The target is a glutathione peroxidase from Gigasporaceae: MSAEHFHAQKVKDITGQEYKLDQLKGKFVLVVNVASKCGFTKQYTGLEKLYQDYNNNGQDFVILGFPCNQFGSQEPDTEENIQKFCKNTYNVSFPLFSKIEVNGSNADPLYSKVLNTFPDPKKDNPIKWNFTKFLIDREGNIIKRYEPNETPESIEGDISKLVKGETLSQ

The starting design is a minibinder of 63 residues: SLTPGEELARDLLAEYRMLLRATRRAKRRGDSPGDVRTLQEQAAAIYMLYLEAVAQGARERRQ

Structure prediction before any mutation:
């Protein structure tokens, strides 16, 4: 498996523990860069509902939330406080991760080597704002990128089709 | 009351204005051209998202 493949990546969860993405083989994954002080932060409610509706006891679908402070400095707090906020305010139960950069020379390899090369590996496709989303298939292939205004509710149809074994028409 | 698209548009416009103020402060402080450009690019991205929210709100009003 290529070192630049989604499942070859490893990250740190929000408590600082190593999290290897190869454990996600066989599941659809939605990867989201998040922030606590953004006009899009209320999307956490829809993300949690999407997660609960399609997770199927961990078998089908997982959401990975990556706190990032690069857009408007809207995620300035510590990981501990981010975790408390997400749980207390939005009842978030999907995995959250340690705060990372997603653009620039210090970007986490998950973004710089994998996500930001979609759809054209010859062109850098940087993240434009908080709540940009990537949908990953069961084999670790990037299927689709959603811009911040594409809500969890608008994405649900895609998830529903995929878990039923359908493909997304493009 | 506001539709969901109108609420989003209001919130995004506020974020856009915040970025314009942050850009002005960065210029006054003498921040690097790269840092100023990053703020300007973020403002442009938010403005486009704002325009889309306005269009969504207009569609919701026609229903």
């Amino acid at each position: 498996m290529s070192a630049e493949h989604f499942h070859a990546q490893k990250v740190k969860d929000i408590t600082g523990q190593e999290y290897k993405l190869d454990q996600l083989k066989g599941k659809f994954v939605l990867v989201v860069n998040v922030a606590s002080k953004c006009g899009f932060t209320k999307q956490y409610t829809g993300l949690e509902k999407l997660y609960q509706d399609y997770n199927n006891n961990g078998q089908d679908f997982v959401i990975l939330g990556f706190p990032c402070n690069q857009f408007g400095s809207q995620e300035p707090d510590t990981e501990e406080n981010i975790q408390k906020f997400c749980k207390n305010t939005y009842n978030v139960s999907f995995p959250l991760f340690s705060k990372i950069e997603v653009n620039g020379s210090n970007a986490d390899p998950l973004y710089s080597k994998v996500l930001n090369t979609f759809p054209d590996p010859k062109k850098d496709n940087p993240i434009k704002w908080n709540f940009t989303k990537f949908l990953i298939d069961r084999e670790g292939n990037i299927i689709k990128r959603y811009e911040p205004n594409e809500t969890p509710e608008s994405i649900e149809g895609d998830i529903s089709k995929l878990v039923k074994g359908e493909t997304l028409s493009q | 009351s506001l539709t969901p698209g109108e609420e989003l548009a209001r919130d995004l416009l506020a974020e856009y204005r915040m970025l314009l103020r942050a850009t002005r402060r960065a210029k006054r402080r003498g921040d690097s051209p790269g840092d100023v450009r990053t703020l300007q690019e973020q403002a442009a991205a938010i403005y486009m998202l704002y325009l889309e929210a306005v269009a969504q709100g207009a569609r919701e009003r026609r229903q």

The target site consists of Phe40 and Lys42 on a helix, together with loops carrying Gly39, Gln70 to Gln74, Trp129, Pro148 and Asn149. The binder meets it with two helices. All structures and effects on binding described here are computed predictions, not measurements.

## Trial 1

Problem: Glu7, on the binder's first helix, makes no lasting contact with the target. What happens with leucine in place of Glu7?

Solution: The variant ranks lower, so the starting design remains the running best. No reliable binding arrangement emerges, a result the contacts do not explain.

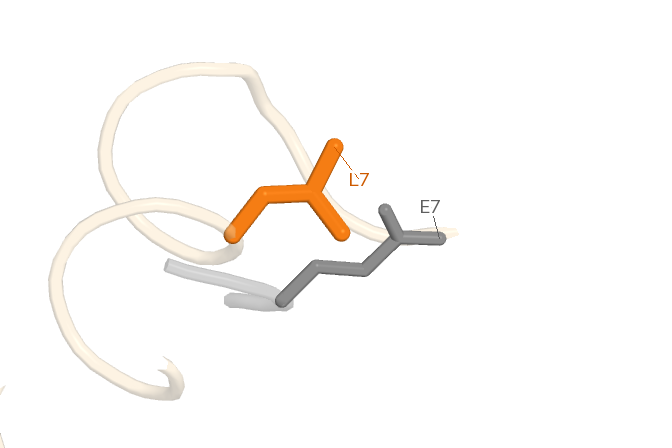
Leucine (orange) in place of Glu7 (gray), with no target residue, otherwise blue, close enough to draw. Dashes in these pictures mark polar contacts in a single prediction; the text goes by what most predictions agree on, which may be fewer bonds.

## Trial 2

Problem: Leu49, on the binder's second helix, rests against the target's Phe40, Pro148 and Asn149. How does tyrosine in place of Leu49 fare?

Solution: It ranks higher and becomes the running best. Tyr49 keeps the same partners, and its broad ring probably covers them better. Elsewhere, binder Glu15 gains a hydrogen bond to target Trp129, while binder Gln42 loses its hold on target Phe71 and the Gln70 backbone.

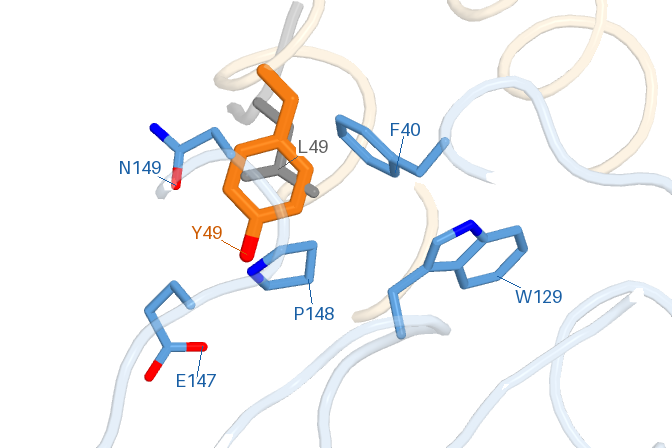
Tyrosine in place of Leu49, with target Phe40, Trp129, Pro148 and Asn149.

## Trial 3

Problem: The binder's Tyr49 now covers target Phe40, Pro148 and Asn149. What follows from serine in place of Tyr49?

Solution: The design ranks far lower, and Tyr49 stays. The binder cannot be placed with confidence. Serine retains a hydroxyl but is probably too small to cover this patch.

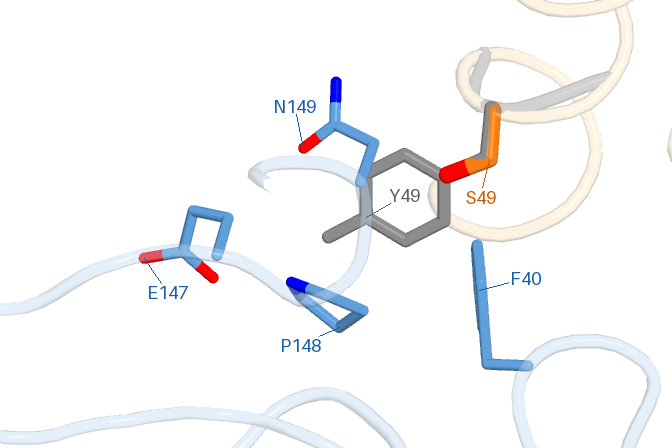
Serine in place of Tyr49, overlaid on the earlier pose beside target Phe40, Pro148 and Asn149.

## Trial 4

Problem: Against that same patch, what does isoleucine in place of Tyr49 do?

Solution: Predicted binding is far weaker, and the swap is dropped. The pose is again uncertain. Since leucine is tolerated here, shape seems to matter alongside hydrophobicity: isoleucine branches nearer the backbone and may fit poorly.

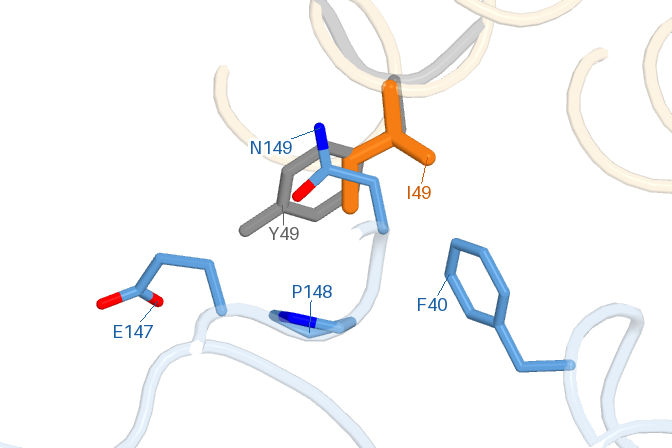
Isoleucine in place of Tyr49, overlaid on the earlier pose beside target Phe40, Pro148 and Asn149.

## Trial 5

Problem: In the running best, Leu8 on the first helix touches target Gly39 and Phe40. How does phenylalanine in place of Leu8 rank?

Solution: It ranks far lower, so Leu8 remains. The new ring meets target Phe40 but not Gly39, suggesting that it fits this corner less closely than leucine.

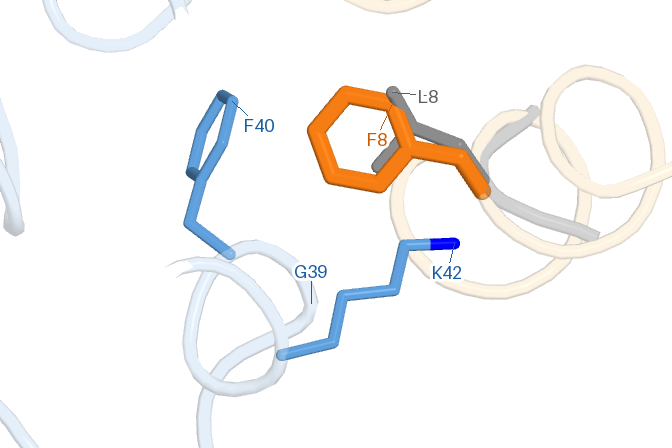
Phenylalanine in place of Leu8, with target Gly39, Phe40 and Lys42.

## Trial 6

Problem: Binder Leu8 touches target Gly39 and Phe40, and binder Tyr49 touches Phe40, Pro148 and Asn149. What comes of glutamate in place of Leu8 with phenylalanine in place of Tyr49?

Solution: The pair ranks far lower and is discarded. Phe49 keeps tyrosine's partners, Glu8 touches only target Phe40, and binder Glu15 loses a hydrogen bond to target Gln74. A charge against a hydrophobic ring may be costly, but the missing hydroxyl could also matter.

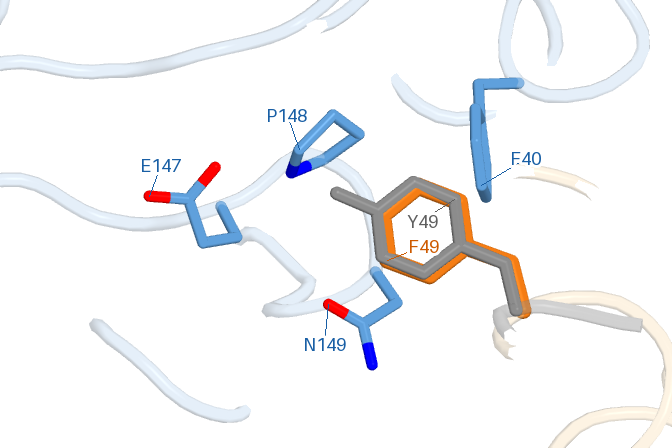
Phenylalanine in place of Tyr49, with target Phe40, Glu147, Pro148 and Asn149.

## Trial 7

Problem: Ile46, on the binder's second helix, leans on target Trp129. What is the effect of threonine in place of Ile46?

Solution: The variant is predicted to bind more weakly and is set aside. Thr46 only grazes Trp129, although binder Gln42 regains contact with target Phe71. A polar hydroxyl probably suits the tryptophan ring less well than hydrocarbon does.

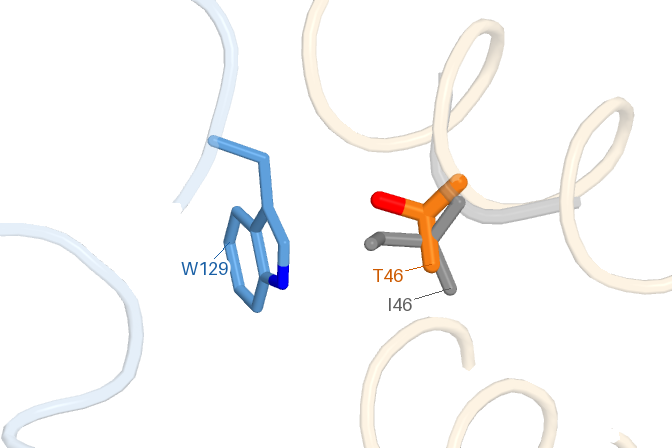
Threonine in place of Ile46, with target Trp129.

## Trial 8

Problem: Binder Tyr49 still lies against target Phe40, Pro148 and Asn149. Where does glutamine in place of Tyr49 leave the design?

Solution: It ranks far lower, leaving the running best unchanged. No dependable pose is found. Glutamine has length, but its flexible, polar side chain likely makes a poor substitute for a broad hydrophobic surface.

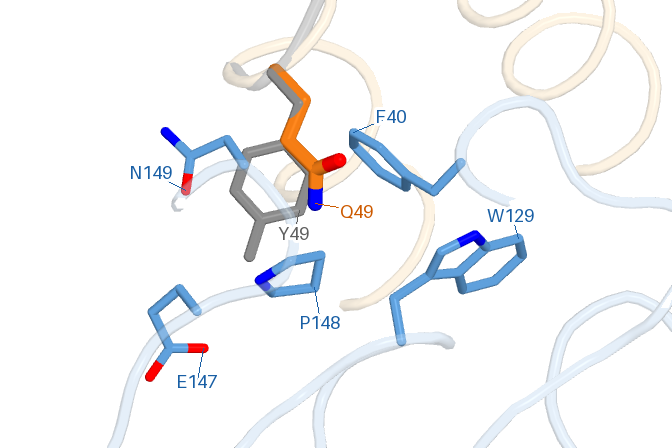
Glutamine in place of Tyr49, overlaid on the earlier pose beside target Phe40, Trp129, Pro148 and Asn149.

## Trial 9

Problem: Leu12, on the binder's first helix, sits against target Phe40. How does methionine in place of Leu12 compare?

Solution: Methionine ranks lower, and leucine stays. Met12 still reaches Phe40, so the contacts offer no clear explanation. Its more flexible chain may cost more to hold still.

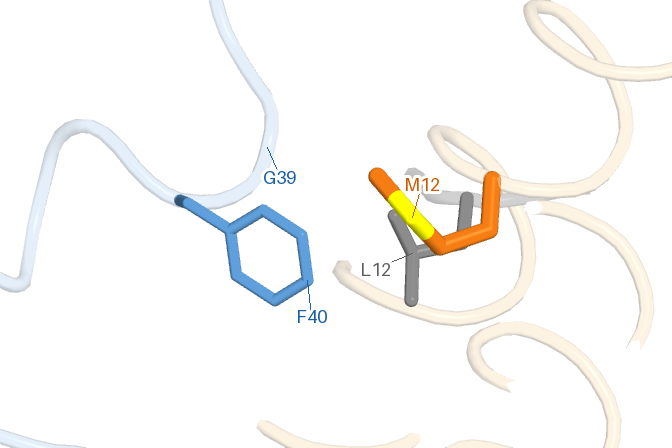
Methionine in place of Leu12, with target Gly39 and Phe40.

## Trial 10

Problem: Ala22, on the binder's first helix, has no regular target partner, while binder Ile46 touches target Trp129. What happens with methionine in place of Ala22 and valine in place of Ile46?

Solution: The design ranks far higher, and both swaps enter the running best. Met22 reaches target Gly72, and Val46 keeps the Trp129 contact. Binder Glu15 now touches target Cys38 but loses its hydrogen bond to Trp129. Binder Gln42 again bonds to the target's Gln70 backbone, and binder Arg10 comes near the like charge of target Lys42. Methionine may extend the interface while valine eases the fit, but neither can be credited alone.

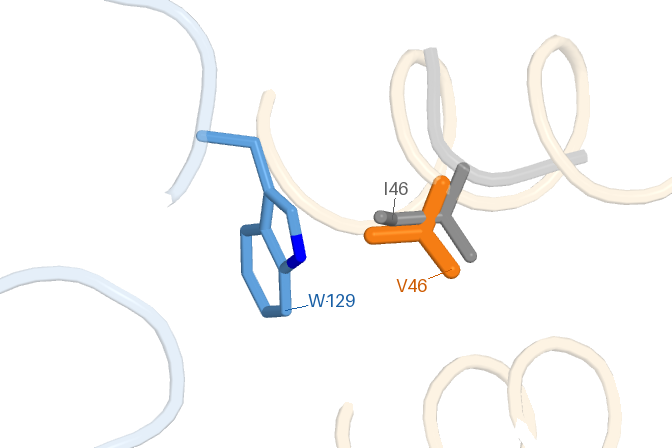
Valine in place of Ile46, with target Trp129.

## Trial 11

Problem: Glu15, on the binder's first helix, touches target Cys38 and hydrogen-bonds to the Gly39 backbone. What does lysine in place of Glu15 do?

Solution: The variant is predicted to bind far more weakly and is dropped. Its placement becomes uncertain. A carboxylate can accept a hydrogen bond from a backbone NH and lysine cannot, which may explain the loss.

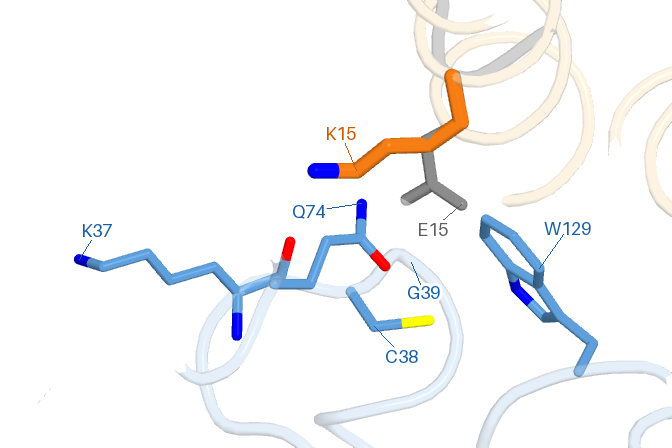
Lysine in place of Glu15, overlaid on the earlier pose beside target Lys37, Cys38 and Gly39.

## Trial 12

Problem: Binder Glu15 meets target Cys38 and Gly39. Gln42, on the binder's second helix, hydrogen-bonds to the target backbone at Gln70 and Gly72 and touches Phe71 and Trp129. How do leucine in place of Glu15 and phenylalanine in place of Gln42 fare?

Solution: Together they rank far lower, and neither is kept. No convincing complex emerges. Neither new side chain can hydrogen-bond to the target backbone, a plausible cause, though their separate effects are unknown.

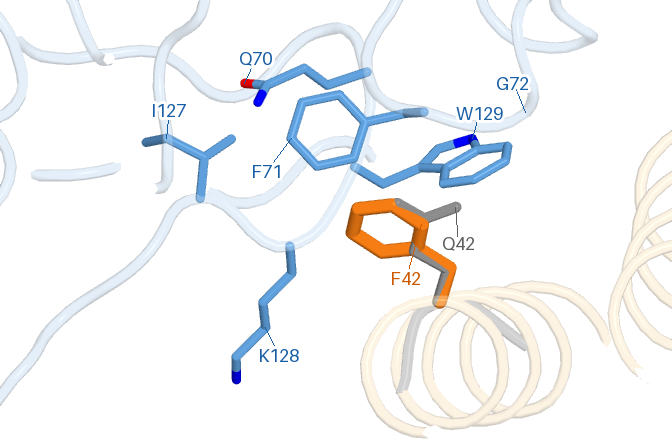
Phenylalanine in place of Gln42, overlaid on the earlier pose beside target Gln70, Phe71, Gly72 and Trp129.

## Trial 13

Problem: Met18, on the binder's first helix, touches target Gly72, and binder Tyr49 now meets target Trp129 as well as Phe40, Pro148 and Asn149. What follows from asparagine in place of Met18 with glutamine in place of Tyr49?

Solution: The running best holds, as this variant ranks far lower. Its pose is unreliable. Gln49 alone is damaging in trial 8 and may be enough here, so little can be said about Asn18.

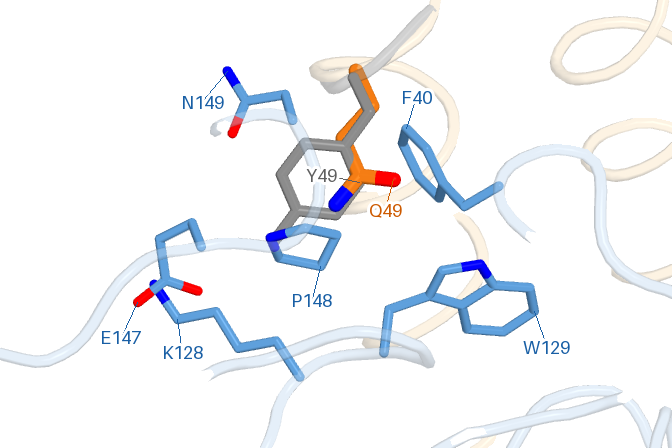
Glutamine in place of Tyr49, overlaid on the earlier pose beside target Phe40, Trp129, Pro148 and Asn149.

## Trial 14

Problem: On the binder's first helix, Glu15 meets target Cys38 and Gly39, and Leu19 rests on target Trp129. What about arginine in place of Glu15 with asparagine in place of Leu19?

Solution: Predicted binding is far weaker, and both swaps are discarded. The binder finds no trustworthy position. Charge reversal probably hurts, as with lysine, and losing leucine's hydrophobic surface may add to the cost.

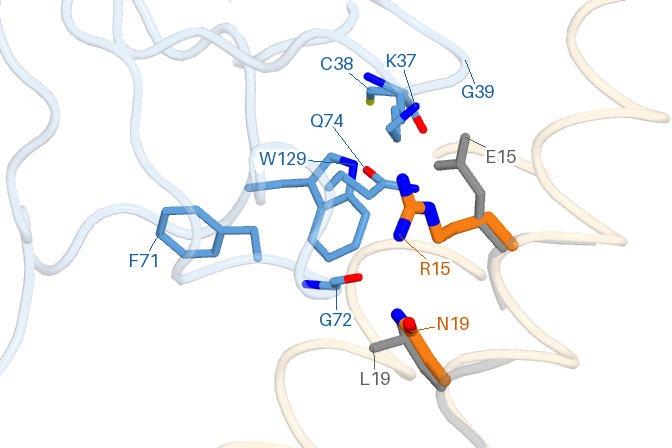
Arginine in place of Glu15 and asparagine in place of Leu19, overlaid on the earlier pose beside target Cys38, Gly39 and Trp129.

## Trial 15

Problem: Binder Leu12 touches target Phe40, and binder Glu15 meets Cys38 and Gly39. How does the design rank with tyrosine in place of Leu12 and aspartate in place of Glu15?

Solution: It ranks far lower, and the pair is dropped. Tyr12 touches target Phe40 and Asn149, hydrogen-bonding to the latter's backbone. Asp15 bonds to target Gln74 and the Gly39 backbone and touches Trp129. Binder Asp11 gains a salt bridge with target Lys42, but binder Tyr49 loses Trp129. New contacts evidently need not mean a better fit, though this trial alone cannot assign the blame.

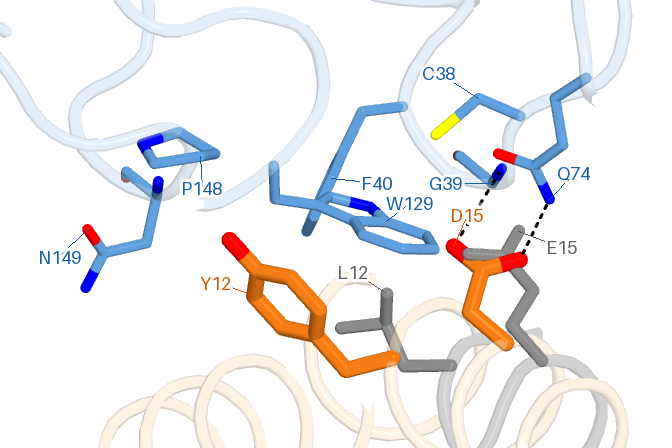
Tyrosine in place of Leu12 and aspartate in place of Glu15, with target Gly39, Phe40, Gln74, Trp129 and Asn149.

## Trial 16

Problem: The running best still has Glu15 against target Cys38 and Gly39. What does aspartate in place of Glu15 do by itself?

Solution: This design is predicted to bind more tightly and becomes the running best. Asp15 hydrogen-bonds to target Gln74 and the Gly39 backbone and rests against Trp129. Binder Asp11 forms a salt bridge with target Lys42, while binder Leu12 and Met18 reach target Gly39 and Gln74, respectively. The shorter acid may let the helix settle closer. This points to Tyr12, perhaps through its bulk, as the liability in trial 15.

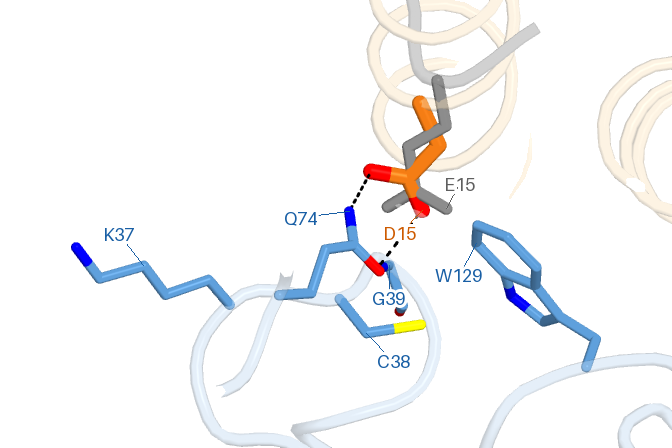
Aspartate in place of Glu15, with target Cys38, Gly39, Gln74 and Trp129.

## Trial 17

Problem: Binder Asp15 bonds to target Gly39 and Gln74 and touches Trp129. What happens with histidine in place of Asp15?

Solution: Histidine ranks far lower, so Asp15 stays. His15 touches target Gly72, Gln74 and Trp129, keeping the Gln74 hydrogen bond but losing the one to Gly39. The binder shifts, bringing its Ala45 to target Lys128 and its Tyr49 to target Glu147, while its Asp11 salt bridge and its Leu12 contact with Gly39 disappear. The bulkier, largely neutral ring probably cannot anchor the helix as a carboxylate does.

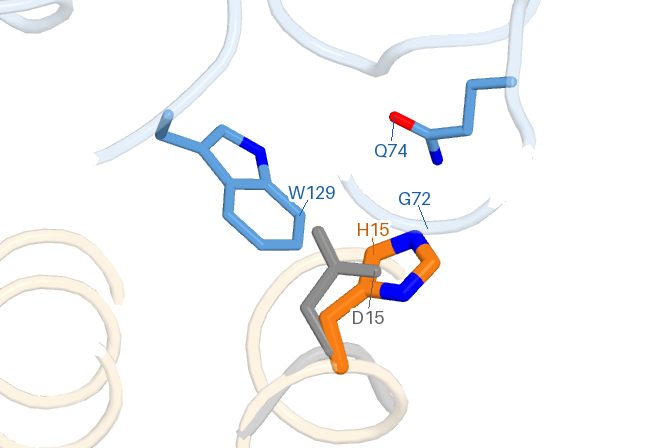
Histidine in place of Asp15, with the old binder overlaid on the new pose beside target Gly72, Gln74 and Trp129.

## Trial 18

Problem: Glu52, on the binder's second helix, hydrogen-bonds to target Asn149. How does isoleucine in place of Glu52 compare?

Solution: The two rank about the same, and the running best keeps Glu52. Ile52 only brushes Asn149, suggesting that the hydrogen bond contributes little.

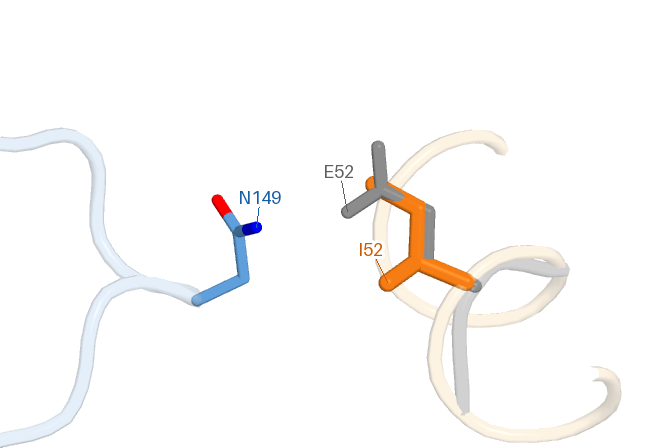
Isoleucine in place of Glu52, with target Asn149.

## Trial 19

Problem: On the binder's first helix, Asp11 forms a salt bridge with target Lys42, and Asp15 meets target Gly39, Gln74 and Trp129. What comes of asparagine in place of both Asp11 and Asp15?

Solution: The variant ranks far lower and is not kept. Asn11 loses the salt bridge and just grazes target Gly39. Asn15 retains the Gly39 bond and Trp129 contact but loses Gln74. Binder Leu12 also parts from target Gly39, and binder Arg10 from target Lys42. Asparagine resembles aspartate in size, so lost charge is a likely cause, though the two positions are not separated.

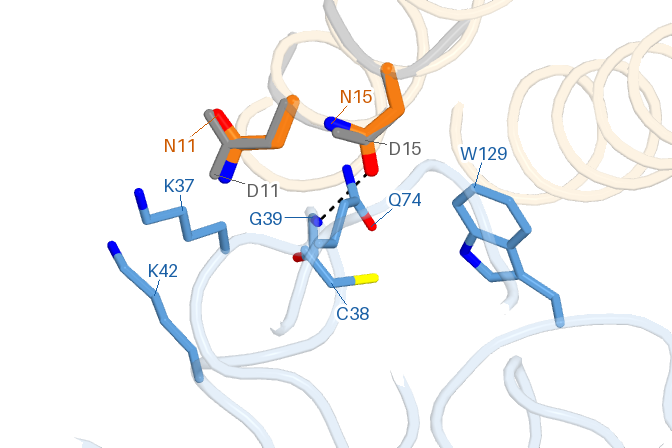
Asparagine in place of Asp11 and Asp15, with target Gly39, Lys42, Gln74 and Trp129.

## What the predictions favor

The overall best is the design from trial 16, which carries Asp15, Met22, Val46 and Tyr49 and ranks far higher than the start: SLTPGEELARDLLADYRMLLRMTRRAKRRGDSPGDVRTLQEQAAAVYMYYLEAVAQGARERRQ

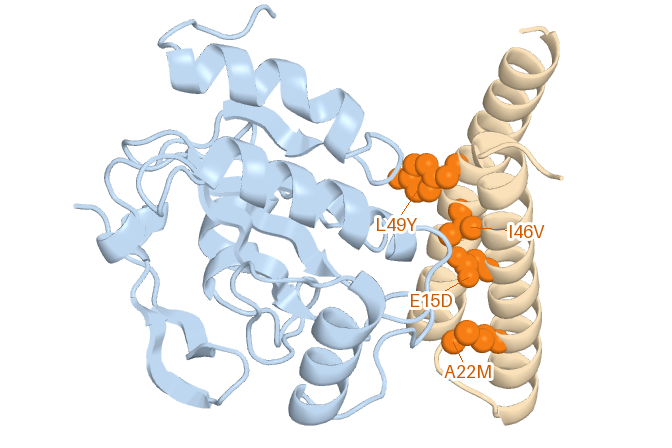
The whole final complex, with the target pale blue, the binder pale orange and side chains that differ from the start as orange spheres.

The predictions favor well-fitted hydrophobic cover for the target's Phe40 and Trp129. Binder position 49 does best with tyrosine, ahead of leucine, and poorly with serine, isoleucine or glutamine. Leucine beats phenylalanine at position 8 and methionine at position 12, where tyrosine also appears harmful. Binder Leu19 and Val46 cover Trp129, while Met18 and Met22 reach target Gly72. Met22 and Val46 are supported only as a pair, and polar threonine is disfavored at position 46.

Among polar contacts, the predictions favor a short acid at binder position 15, facing target Gln74 and the Gly39 backbone, and argue against a positive charge or histidine there. Binder Asp11, paired with target Lys42, and binder Gln42, bonded to the target backbone at Gln70 and Gly72, look worth keeping, although each is changed only alongside another swap. Binder position 52 appears more forgiving.